The target is a PIN domain-containing protein from Burkholderiales.

Target sequence: MLAGSVDTNVLVRLVAQDDPLQAQAVDRLFARHAKKSEMLLVPVTVVLELELALRSRLNQSKAQVLETLEALLSVVELSFESEDAVEQALMDYAEGGADFGEYLHLALARKGRALPFYTFDRKATRATGAKAF

Starting antibody Fv, with VH and VL each numbered sequentially: VH: QVQLVQSGAEVKKPGASVKVSCKASGYKPRKYNDNWVRQAPGQGLEWMGEILGYRHKSYYDEKFQGRVTMTRDTSISTAYMELSRLRSDDTAVYYCARLVQQNNEMKTYWGQGTTVTVSS VL: DIQMTQSPSFLSASVGDRVTITCRASQSIEIELAWYQQKPEKAPKRLIQKAVFLESGVPSRFSGSGSGTEFTLTISSLQPEDFATYYCQQTEDYSLTFGQGTKLEIK

In silico complex, binder last:
């Protein structure tokens, strides 16, 4: 059962634990919902914003970003909007040279039956369904 | 359909340790937390602790703190509960209970139980 | 830890009876209470969560009520398959403590 949703900064506090009071509040929020068998929605736009924050604000490398997003996909109380597309985007990102956002756009286009995904990113065009023009 | 299979029965002497495993077969979900519950012969259910999917954080009931360790190996969808310094009153059936999130639904699945007998 | 006390510990009843089992918490747990049924040599089965919500597939003769520190499980018309041991469990904090159980037997 969805009982709410979370913004990017909630997930940043969970990951970074860099503000003890807010990190503790987030830990309690998540534990409470897990014990009640309740889920919190992560909008797909929050996923995109979070990747940027991990990379630019928390200075995570590509490998660290991948590890962080995979760990969050293991959280029982988080329900990701278009989770299958997010998972596919992570797989493509792990093997490709384009930005995560390109692979997320491609995965969402595939889910929406809106291929090809037209892009100027030549590295992204190596993934099935992305097309240069 | 998740099916949980626990490791087999064990007989231990006081002072030893036991490690019980709980493995999913069939569909292997990405999102799950594991709880461990035990039941002594003729007695009620006793919650021992849980281990989360996220960073494998664990929480133990006070009476087991310092004697129990819960771990997991996500590559084989298996959880472990290890109880040390066993006493005769640790004789019980040990259950794993797995809370799984799948397709925006949350369900709890139980293992078949593992009998641990501690005798001198 | 939050202590959970059930009453009665033992209940003898006949098919068709209405039975009630009470669970008391040592402090308020709001509505964070679950009820379980366990038959001999079987793993427990959750019947009710959040004091009042029946799990999928649980017969409507089961109902839960209460909030705060006092909670009740009711079986409106006892059936042969309902003879089992029943446990409450608080779900408010980490300890997730169970009550000591109520054994329901055929009279």
């Amino acid at each position: 059962m969805l009982a709410g949703s979370v913004d990017t900064n909630v997930l940043v506090r969970l990951v970074a634990q860099d503000d003890p009071l807010q990190a503790q509040a987030v830990d309690r929020l998540f534990a409470r919902h897990a014990k009640k068998s309740e889920m919190l929605l992560v909008p797909v736009t929050v996923v995109l914003e979070l990747e940027l924050a991990l990379r630019s604000r928390l200075n995570q490398s590509k490998a660290q970003v991948l590890e962080t997003l995979e760990a969050l996909l293991s959280v029982v109380e988080l329900s990701f909007e278009s989770e299958d597309a997010v998972e596919q985007a992570l797989m493509d990102y792990a093997e490709g040279g384009a930005d995560f956002g390109e692979y997320l756009h491609l995965a969402l286009a595939r889910k929406g039956r809106a291929l090809p995904f037209y892009t100027f990113d030549r590295k992204a065009t190596r993934a099935t369904g992305a097309k240069a023009f | 359909q998740v099916q949980l299979v626990q490791s087999g029965a064990e007989v231990k002497k006081p002072g030893a340790s036991v490690k019980v495993s709980c493995k999913a077969s069939g569909y292997k979900p990405r999102k799950y937390n594991d709880n461990w519950v035990r039941q002594a012969p003729g007695q009620g259910l006793e919650w021992m602790g849980e281990i989360l999917g996220y960073r494998h954080k664990s929480y133990y009931d006070e009476k087991f703190q310092g004697r129990v360790t819960m771990t997991r190996d996500t590559s084989i969808s298996t959880a472990y509960m290890e109880l040390s310094r066993l006493r005769s009153d640790d004789t019980a059936v040990y259950y794993c209970a797995r809370l799984v999130q799948q397709n925006n639904e949350m369900k709890t699945y139980w293992g078949q139980g593992t009998t641990v007998t501690v005798s001198s | 830890d939050i202590q959970m006390t059930q009453s009665p510990s033992f209940l003898s009843a006949s098919v068709g009876d209405r039975v009630t089992i009470t669970c008391r918490a040592s402090q308020s747990i709001e509505i964070e209470l679950a009820w379980y049924q366990q038959k001999p040599e079987k793993a427990p089965k959750r019947l009710i969560q959040k004091a009042v919500f029946l799990e999928s597939g649980v017969p409507s003769r089961f109902s839960g009520s209460g909030s705060g520190t006092e909670f009740t499980l009711t079986i409106s018309s006892l059936q042969p398959e309902d003879f089992a041991t029943y446990y409450c469990q608080q779900t408010e904090d980490y300890s997730l403590t169970f009550g000591q159980g109520t054994k329901l037997e055929i009279k």

All structures and binding effects described here are predicted, and none has been measured.

The variant VH Tyr54Ile + VH Arg55Gln is computed to be unfavorable relative to the starting design, which remains the running best. In the starting CDR-H2, Tyr54 rests against target Leu14, Ala71 and Val75, while Arg55 hydrogen-bonds to the backbone of target Val15. The variant cannot be placed reliably on the target, so its contacts are unknown, but it gives up a ring, a hydroxyl and a positive charge together.

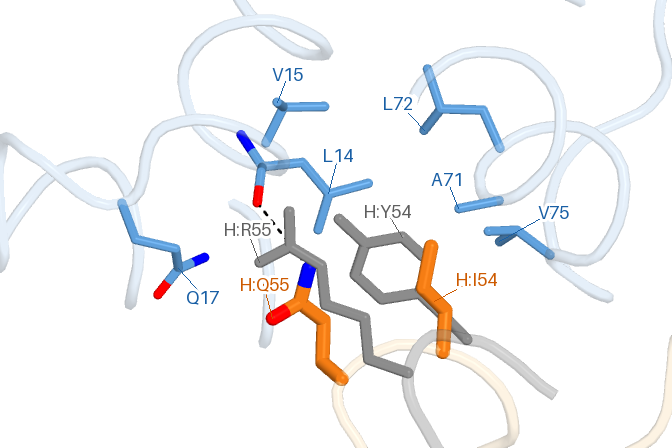
VH Tyr54Ile + VH Arg55Gln near target Leu14, Val15, Ala71 and Val75, with old side chains gray, new ones orange and target residues blue. Throughout, dashed lines are the polar contacts of just the one model drawn; the discussion ignores those that don't recur across predictions.

In CDR-L3, VL Thr91Gln + VL Leu96Lys is also computed to be unfavorable. VL Leu96 originally lies against target Lys35, which VL Thr91 only grazes. No trustworthy structure emerges, although putting one lysine beside another could plausibly replace nonpolar contact with repulsion.

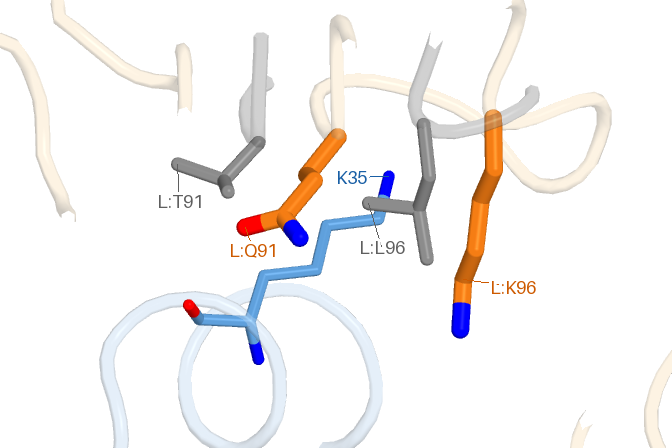
VL Thr91Gln + VL Leu96Lys beside target Lys35.

VH Lys57Glu + VH Gln101Arg is computed to be strongly unfavorable. In the running best, VH Lys57 forms a salt bridge with target Asp27, and VH Gln101 in CDR-H3 touches target Met39 and Val76 while hydrogen-bonding to the Leu78 backbone. The variant's binding mode is uncertain. The reversed charge may repel the aspartate, or arginine may fit the glutamine's site poorly.

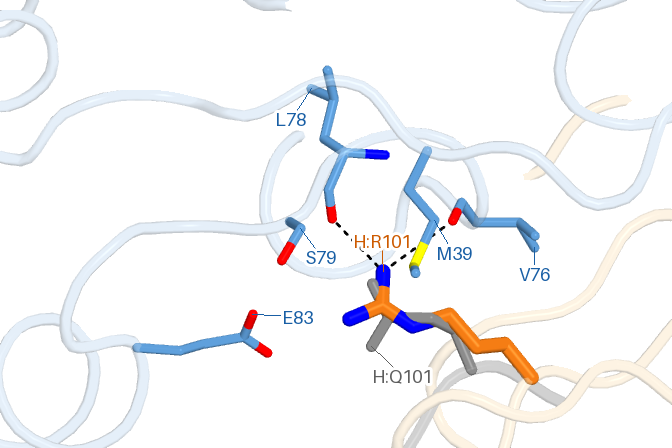
VH Gln101Arg among target Met39, Val76, Leu78 and Glu83.

A strongly unfavorable result is likewise computed for VH Asn33Tyr + VH Gln101Tyr. Both original side chains touch target Val76. Two bulky rings may crowd that spot and disrupt the glutamine's bond to the target backbone, though there is no dependable model to confirm this.

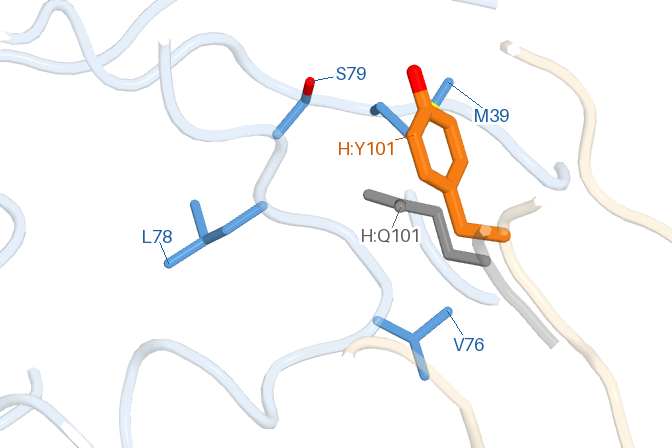
VH Gln101Tyr, overlaid on the earlier design's pose, near target Met39, Val76 and Leu78.

VH Met106Thr + VL Gln49Thr is computed to be unfavorable. VH Met106 in CDR-H3 stretches across target Ser37, Glu38 and Met39, whereas the framework residue VL Gln49 just brushes target Lys36 and Ser37. The new contacts cannot be established, but the small, polar threonine may cover this loop less well.

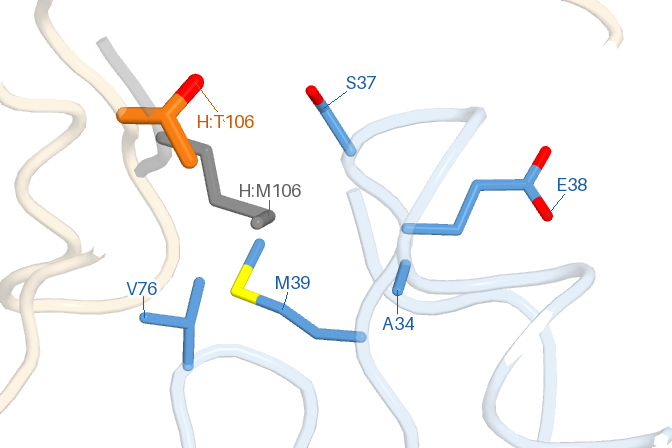
VH Met106Thr next to target Ser37, Glu38 and Met39.

The pair VH Arg30Lys + VL Glu30Tyr is computed to be unfavorable too. VH Arg30 in CDR-H1 forms salt bridges with target Glu70 and Glu87 and leans on Leu73, while VL Glu30 has no stable partner on the target. Lysine keeps the charge but lacks the broad guanidinium group, so it may struggle to span both glutamates. With the variant's placement unresolved, this remains an inference.

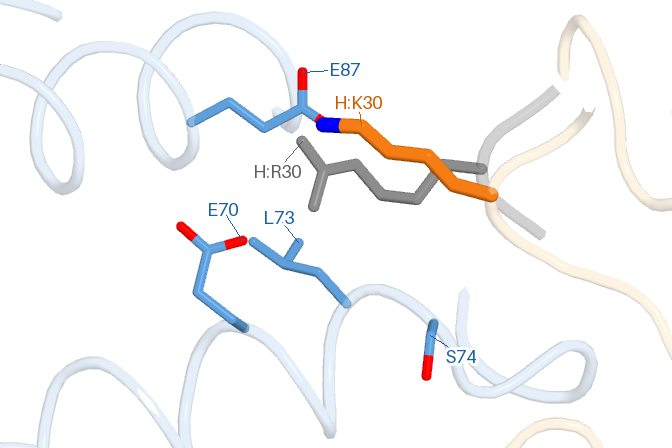
VH Arg30Lys with target Glu70, Leu73, Ser74 and Glu87.

VH Gly53Asn + VL Glu32Tyr is computed to be strongly favorable and becomes the running best. Where the CDR-H2 glycine hardly reached target Ser74, asparagine hydrogen-bonds to its backbone. In CDR-L1, tyrosine gives up the salt bridge to target Lys36 but still lies against that residue, and it adds a hydrogen bond to target Glu38. Elsewhere, VH Asn33 and VH Tyr54 gain hydrogen bonds to target Glu77 and Asp27, respectively. The interface may settle better as a whole, and neither mutation can be credited alone.

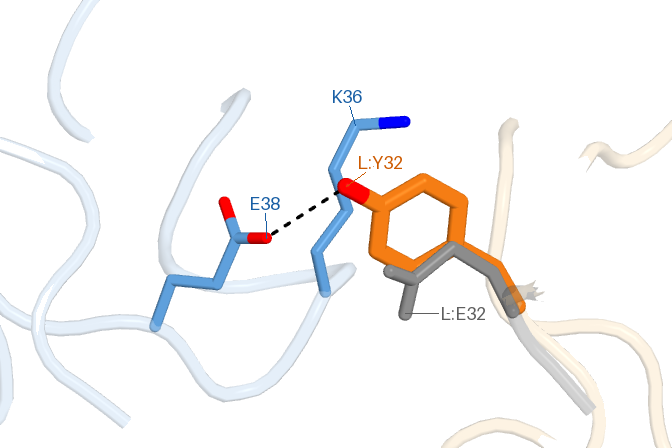
VL Glu32Tyr near target Lys36 and Glu38, with the old binder overlaid on the new pose.

On this background, VH Gln101Lys + VH Asn104Ile is computed to be strongly unfavorable. The lysine gains a salt bridge to target Glu83 but loses the glutamine's hydrogen bonds to the backbone of target Val76 and Leu78. The isoleucine drops a hydrogen bond to target Ser79 and meets Met1 and Leu2 instead. VH Arg30 also loses its bridge to target Glu70. The new charge pair apparently cannot make up for the disrupted polar network.

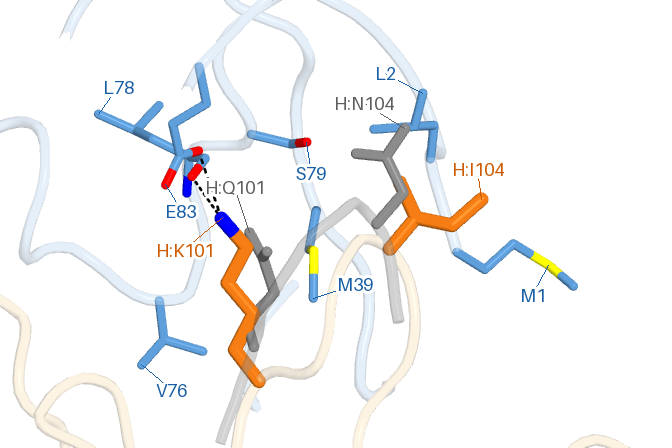
VH Gln101Lys + VH Asn104Ile among target Met1, Val76, Leu78, Ser79 and Glu83.

A favorable effect is computed for VH Met106Ile + VL Tyr94Asn, and both mutations are carried forward. The branched isoleucine retains contact with target Ser37 and Met39 and also reaches Val76. In CDR-L3, asparagine settles against target Lys35, which the tyrosine only skimmed. That lysine also gains contact with VH Trp47 and a salt bridge with VH Glu50, while losing one with VL Asp93. Better nonpolar packing or a snugger site for the lysine could explain the gain.

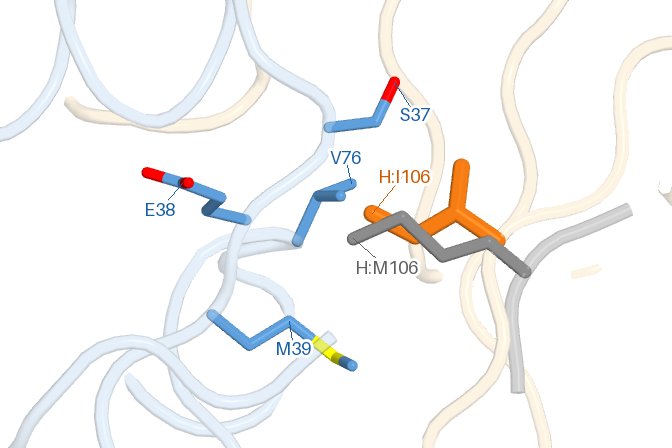
VH Met106Ile beside target Ser37, Glu38, Met39 and Val76.

VH Asn104Leu + VL Leu96Phe is computed to be unfavorable. The new VH leucine trades the hydrogen bond with target Ser79 for a backbone-to-backbone bond with target Met1. The phenylalanine touches target Arg32 as well as Lys35, but VH Glu50 no longer lies closely against that lysine. Both hydrophobic replacements of VH Asn104 have lost the serine bond, suggesting that it matters, though neither was tested alone.

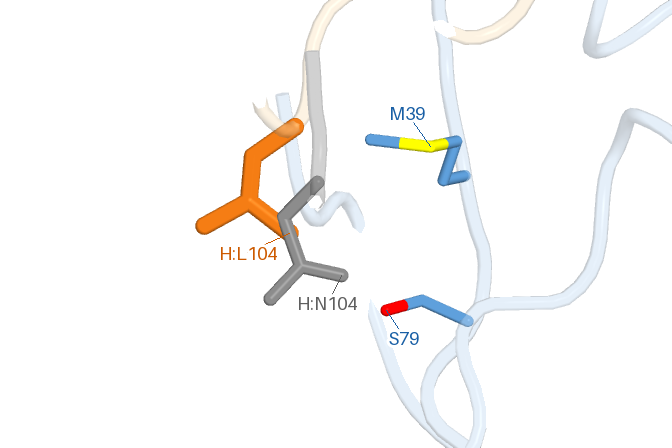
VH Asn104Leu near target Met39 and Ser79.

The aromatic exchange VH Tyr54Phe + VL Phe53Tyr is computed to be unfavorable. VH Phe54 keeps the ring's contacts with target Leu14, Val26, Asp27, Phe30 and Val75, but cannot hydrogen-bond to the side chain or backbone of Asp27. In CDR-L2, either ring rests on target Met1. The missing VH hydroxyl is therefore the likelier cause.

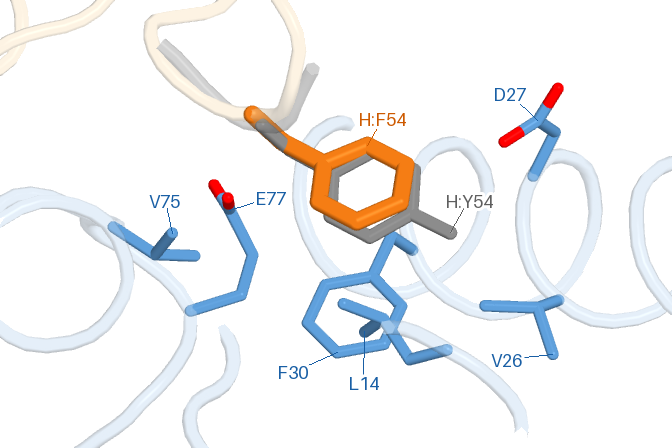
VH Tyr54Phe amid target Leu14, Val26, Asp27, Phe30 and Val75.

VH Tyr54Thr + VH Glu105Ile, computed to be favorable, takes over as the running best. Although much smaller than tyrosine, threonine still touches target Leu14, Phe30 and Val75, and it hydrogen-bonds to target Glu77 in place of Asp27. The gain comes despite the loss of the VH Lys57 salt bridge. VH Glu105 only grazed target Met39 and the isoleucine makes no lasting contact, so the contacts do not explain any contribution from that mutation.

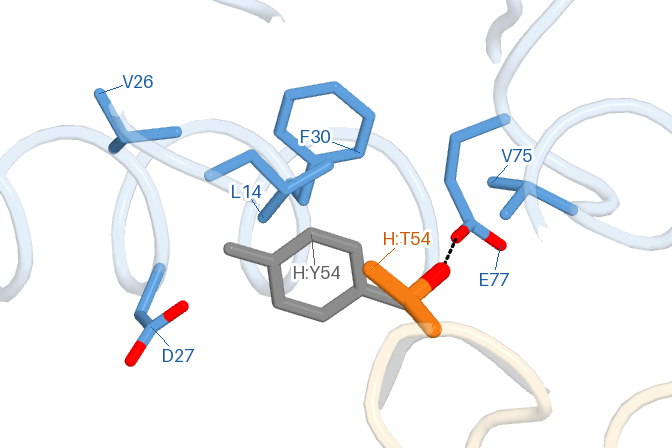
VH Tyr54Thr with target Leu14, Asp27, Phe30, Val75 and Glu77.

For VH Arg30Gln + VH Tyr59Ile, the effect is computed to be strongly unfavorable. Neutral glutamine loses the salt bridges to target Glu70 and Glu87 and retains only a faint contact with Ser74. In CDR-H2, isoleucine scarcely reaches target Ala31, on which the tyrosine rested. Leaving the acidic patch without its partner is probably costly, and the looser packing may add to the loss.

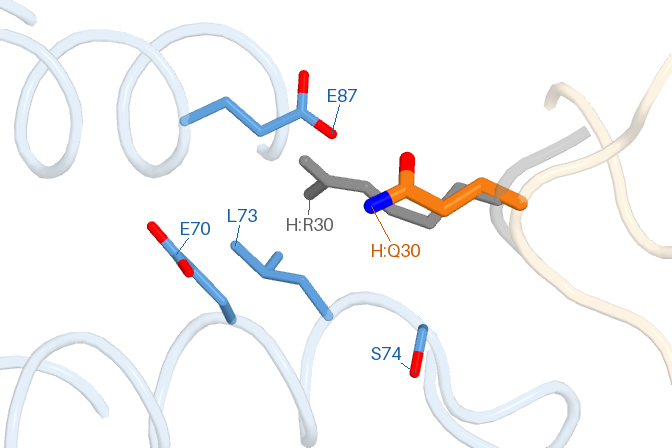
VH Arg30Gln near target Glu70, Leu73, Ser74 and Glu87.

VL Tyr32Asp + VL Thr91Trp is computed to be unfavorable. The local contacts do not explain this: aspartate adds a salt bridge to target Lys36, and tryptophan presses against target Lys35 and Lys36, which threonine hardly met. The cost may lie elsewhere, since the VL Glu92 backbone loses its hydrogen bond to target Lys36 and VH Lys31 loses contact with target Leu73 and Val75.

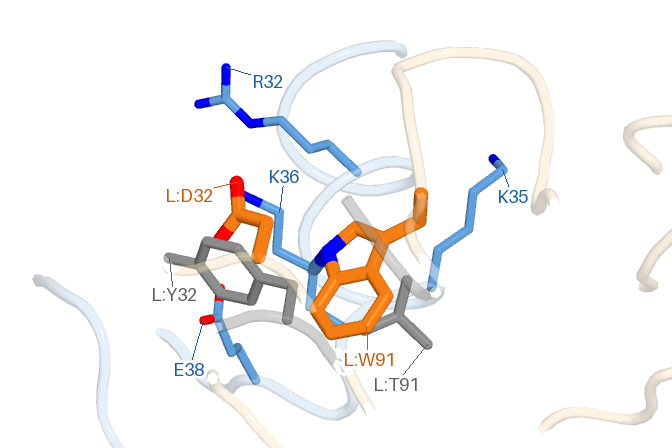
VL Tyr32Asp + VL Thr91Trp beside target Arg32, Lys35, Lys36 and Glu38.

A strongly unfavorable outcome is computed for VH Tyr32Asn + VH Thr54Phe. VH position 32, in CDR-H1, only brushes target Ser74 and Val76 with either side chain. Phenylalanine keeps contact with target Leu14 and Val75 but exchanges Phe30 for Ala71 and loses the Glu77 hydrogen bond. This again suggests that VH position 54 benefits from a hydroxyl, although removing the CDR-H1 ring could also unsettle that loop.

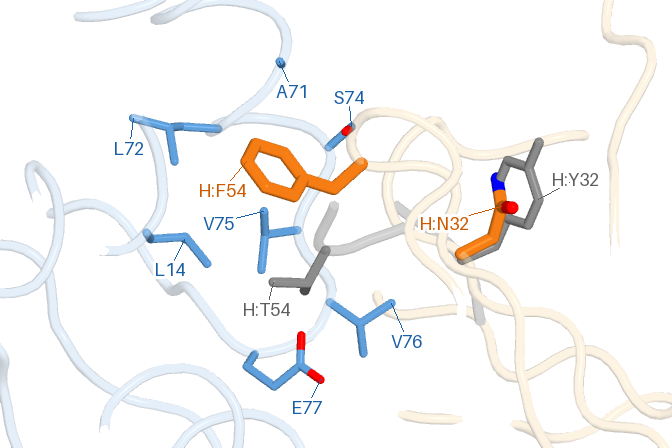
VH Tyr32Asn + VH Thr54Phe among target Leu14, Ala71, Ser74, Val75, Val76 and Glu77.

VH Arg55Ser + VH Gln101Lys is computed to be strongly unfavorable. In the running best, VH Arg55 lies along target Leu14 and Gln17, hydrogen-bonds to Gln17 and forms a salt bridge with Asp27. Serine manages only a hydrogen bond to Asp27. The lysine still bonds to the target backbone, now at Val75 and Leu78, but leaves Met39, and VH Arg30 loses its bridge to target Glu87. Either mutation could be responsible.

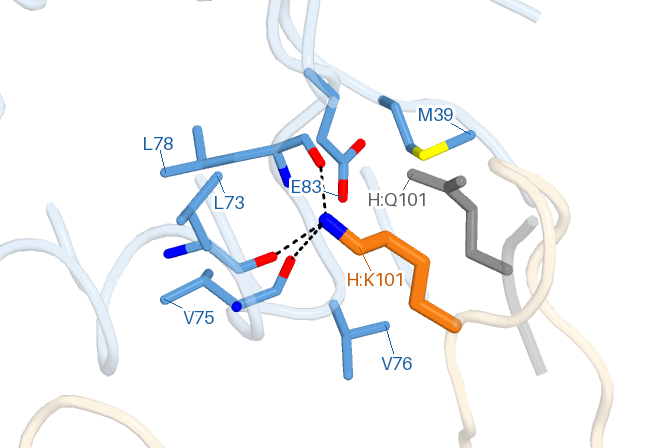
VH Gln101Lys near target Met39, Val75, Val76 and Leu78.

VH Arg30Lys + VH Arg55Trp is computed to be strongly unfavorable as well. Despite its charge, the lysine bridges neither target Glu70 nor Glu87, which suggests that arginine's reach and shape matter. Tryptophan finds nonpolar contacts with target Val15, Ala71 and Leu72 but gives up the polar bonds to Gln17 and Asp27. VH Lys57 regains its salt bridge to target Asp27, apparently without offsetting these losses.

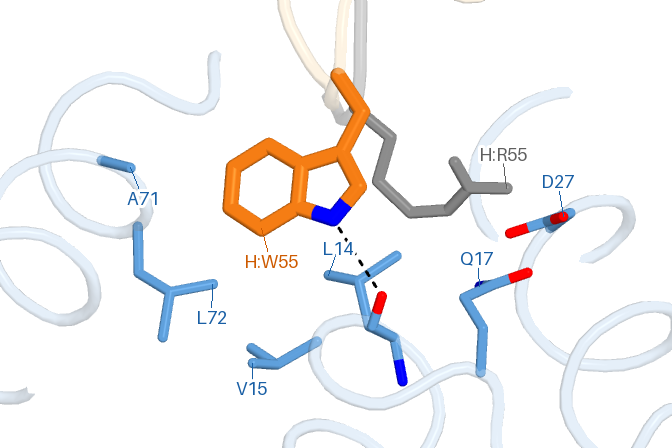
VH Arg55Trp with target Val15, Gln17, Asp27, Ala71 and Leu72.

The best design overall carries VH Gly53Asn + VH Tyr54Thr + VH Glu105Ile + VH Met106Ile + VL Glu32Tyr + VL Tyr94Asn. It is computed to be strongly favorable relative to the start, and its interface is predicted with confidence.

Final sequence: VH: QVQLVQSGAEVKKPGASVKVSCKASGYKPRKYNDNWVRQAPGQGLEWMGEILNTRHKSYYDEKFQGRVTMTRDTSISTAYMELSRLRSDDTAVYYCARLVQQNNIIKTYWGQGTTVTVSS VL: DIQMTQSPSFLSASVGDRVTITCRASQSIEIYLAWYQQKPEKAPKRLIQKAVFLESGVPSRFSGSGSGTEFTLTISSLQPEDFATYYCQQTEDNSLTFGQGTKLEIK

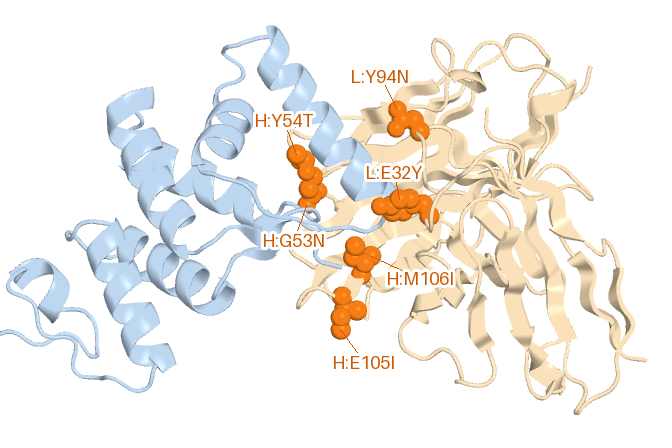
The whole final complex, with the target pale blue, the binder pale orange and the side chains that differ from the start as orange spheres.

Against this target, the predictions favor a binder that pairs with its charged patches and hydrogen-bonds along the stretch from target Ser74 to Ser79. Because mutations came in pairs, the preferences at single positions are inferred. Arginine at VH 30 spans target Glu70 and Glu87, lysine at VH 31 meets target Glu83, and arginine at VH 55 engages target Gln17 and Asp27. Neutral amides suit the stretch itself: VH Asn53 and Gln101 bond to its backbone, while VH Asn33 and Asn104 bond to target Glu77 and Ser79.

At VH 54, the predictions favor nonpolar surface combined with a hydroxyl, as in threonine, and at VH 106 a hydrophobic side chain such as isoleucine against target Met39. Target Lys35 is well accommodated by VH Trp47 and Glu50 together with VL Asn94 and Leu96, and target Lys36 by VL Tyr32.

The predictions argue against replacing either VH arginine, even with lysine at VH 30. They also disfavor positive or aromatic side chains at VH 101, purely hydrophobic ones at VH 54 or 104, and lysine or phenylalanine at VL 96. An added salt bridge or a larger ring is not predicted to pay off when it comes with the loss of these anchoring contacts.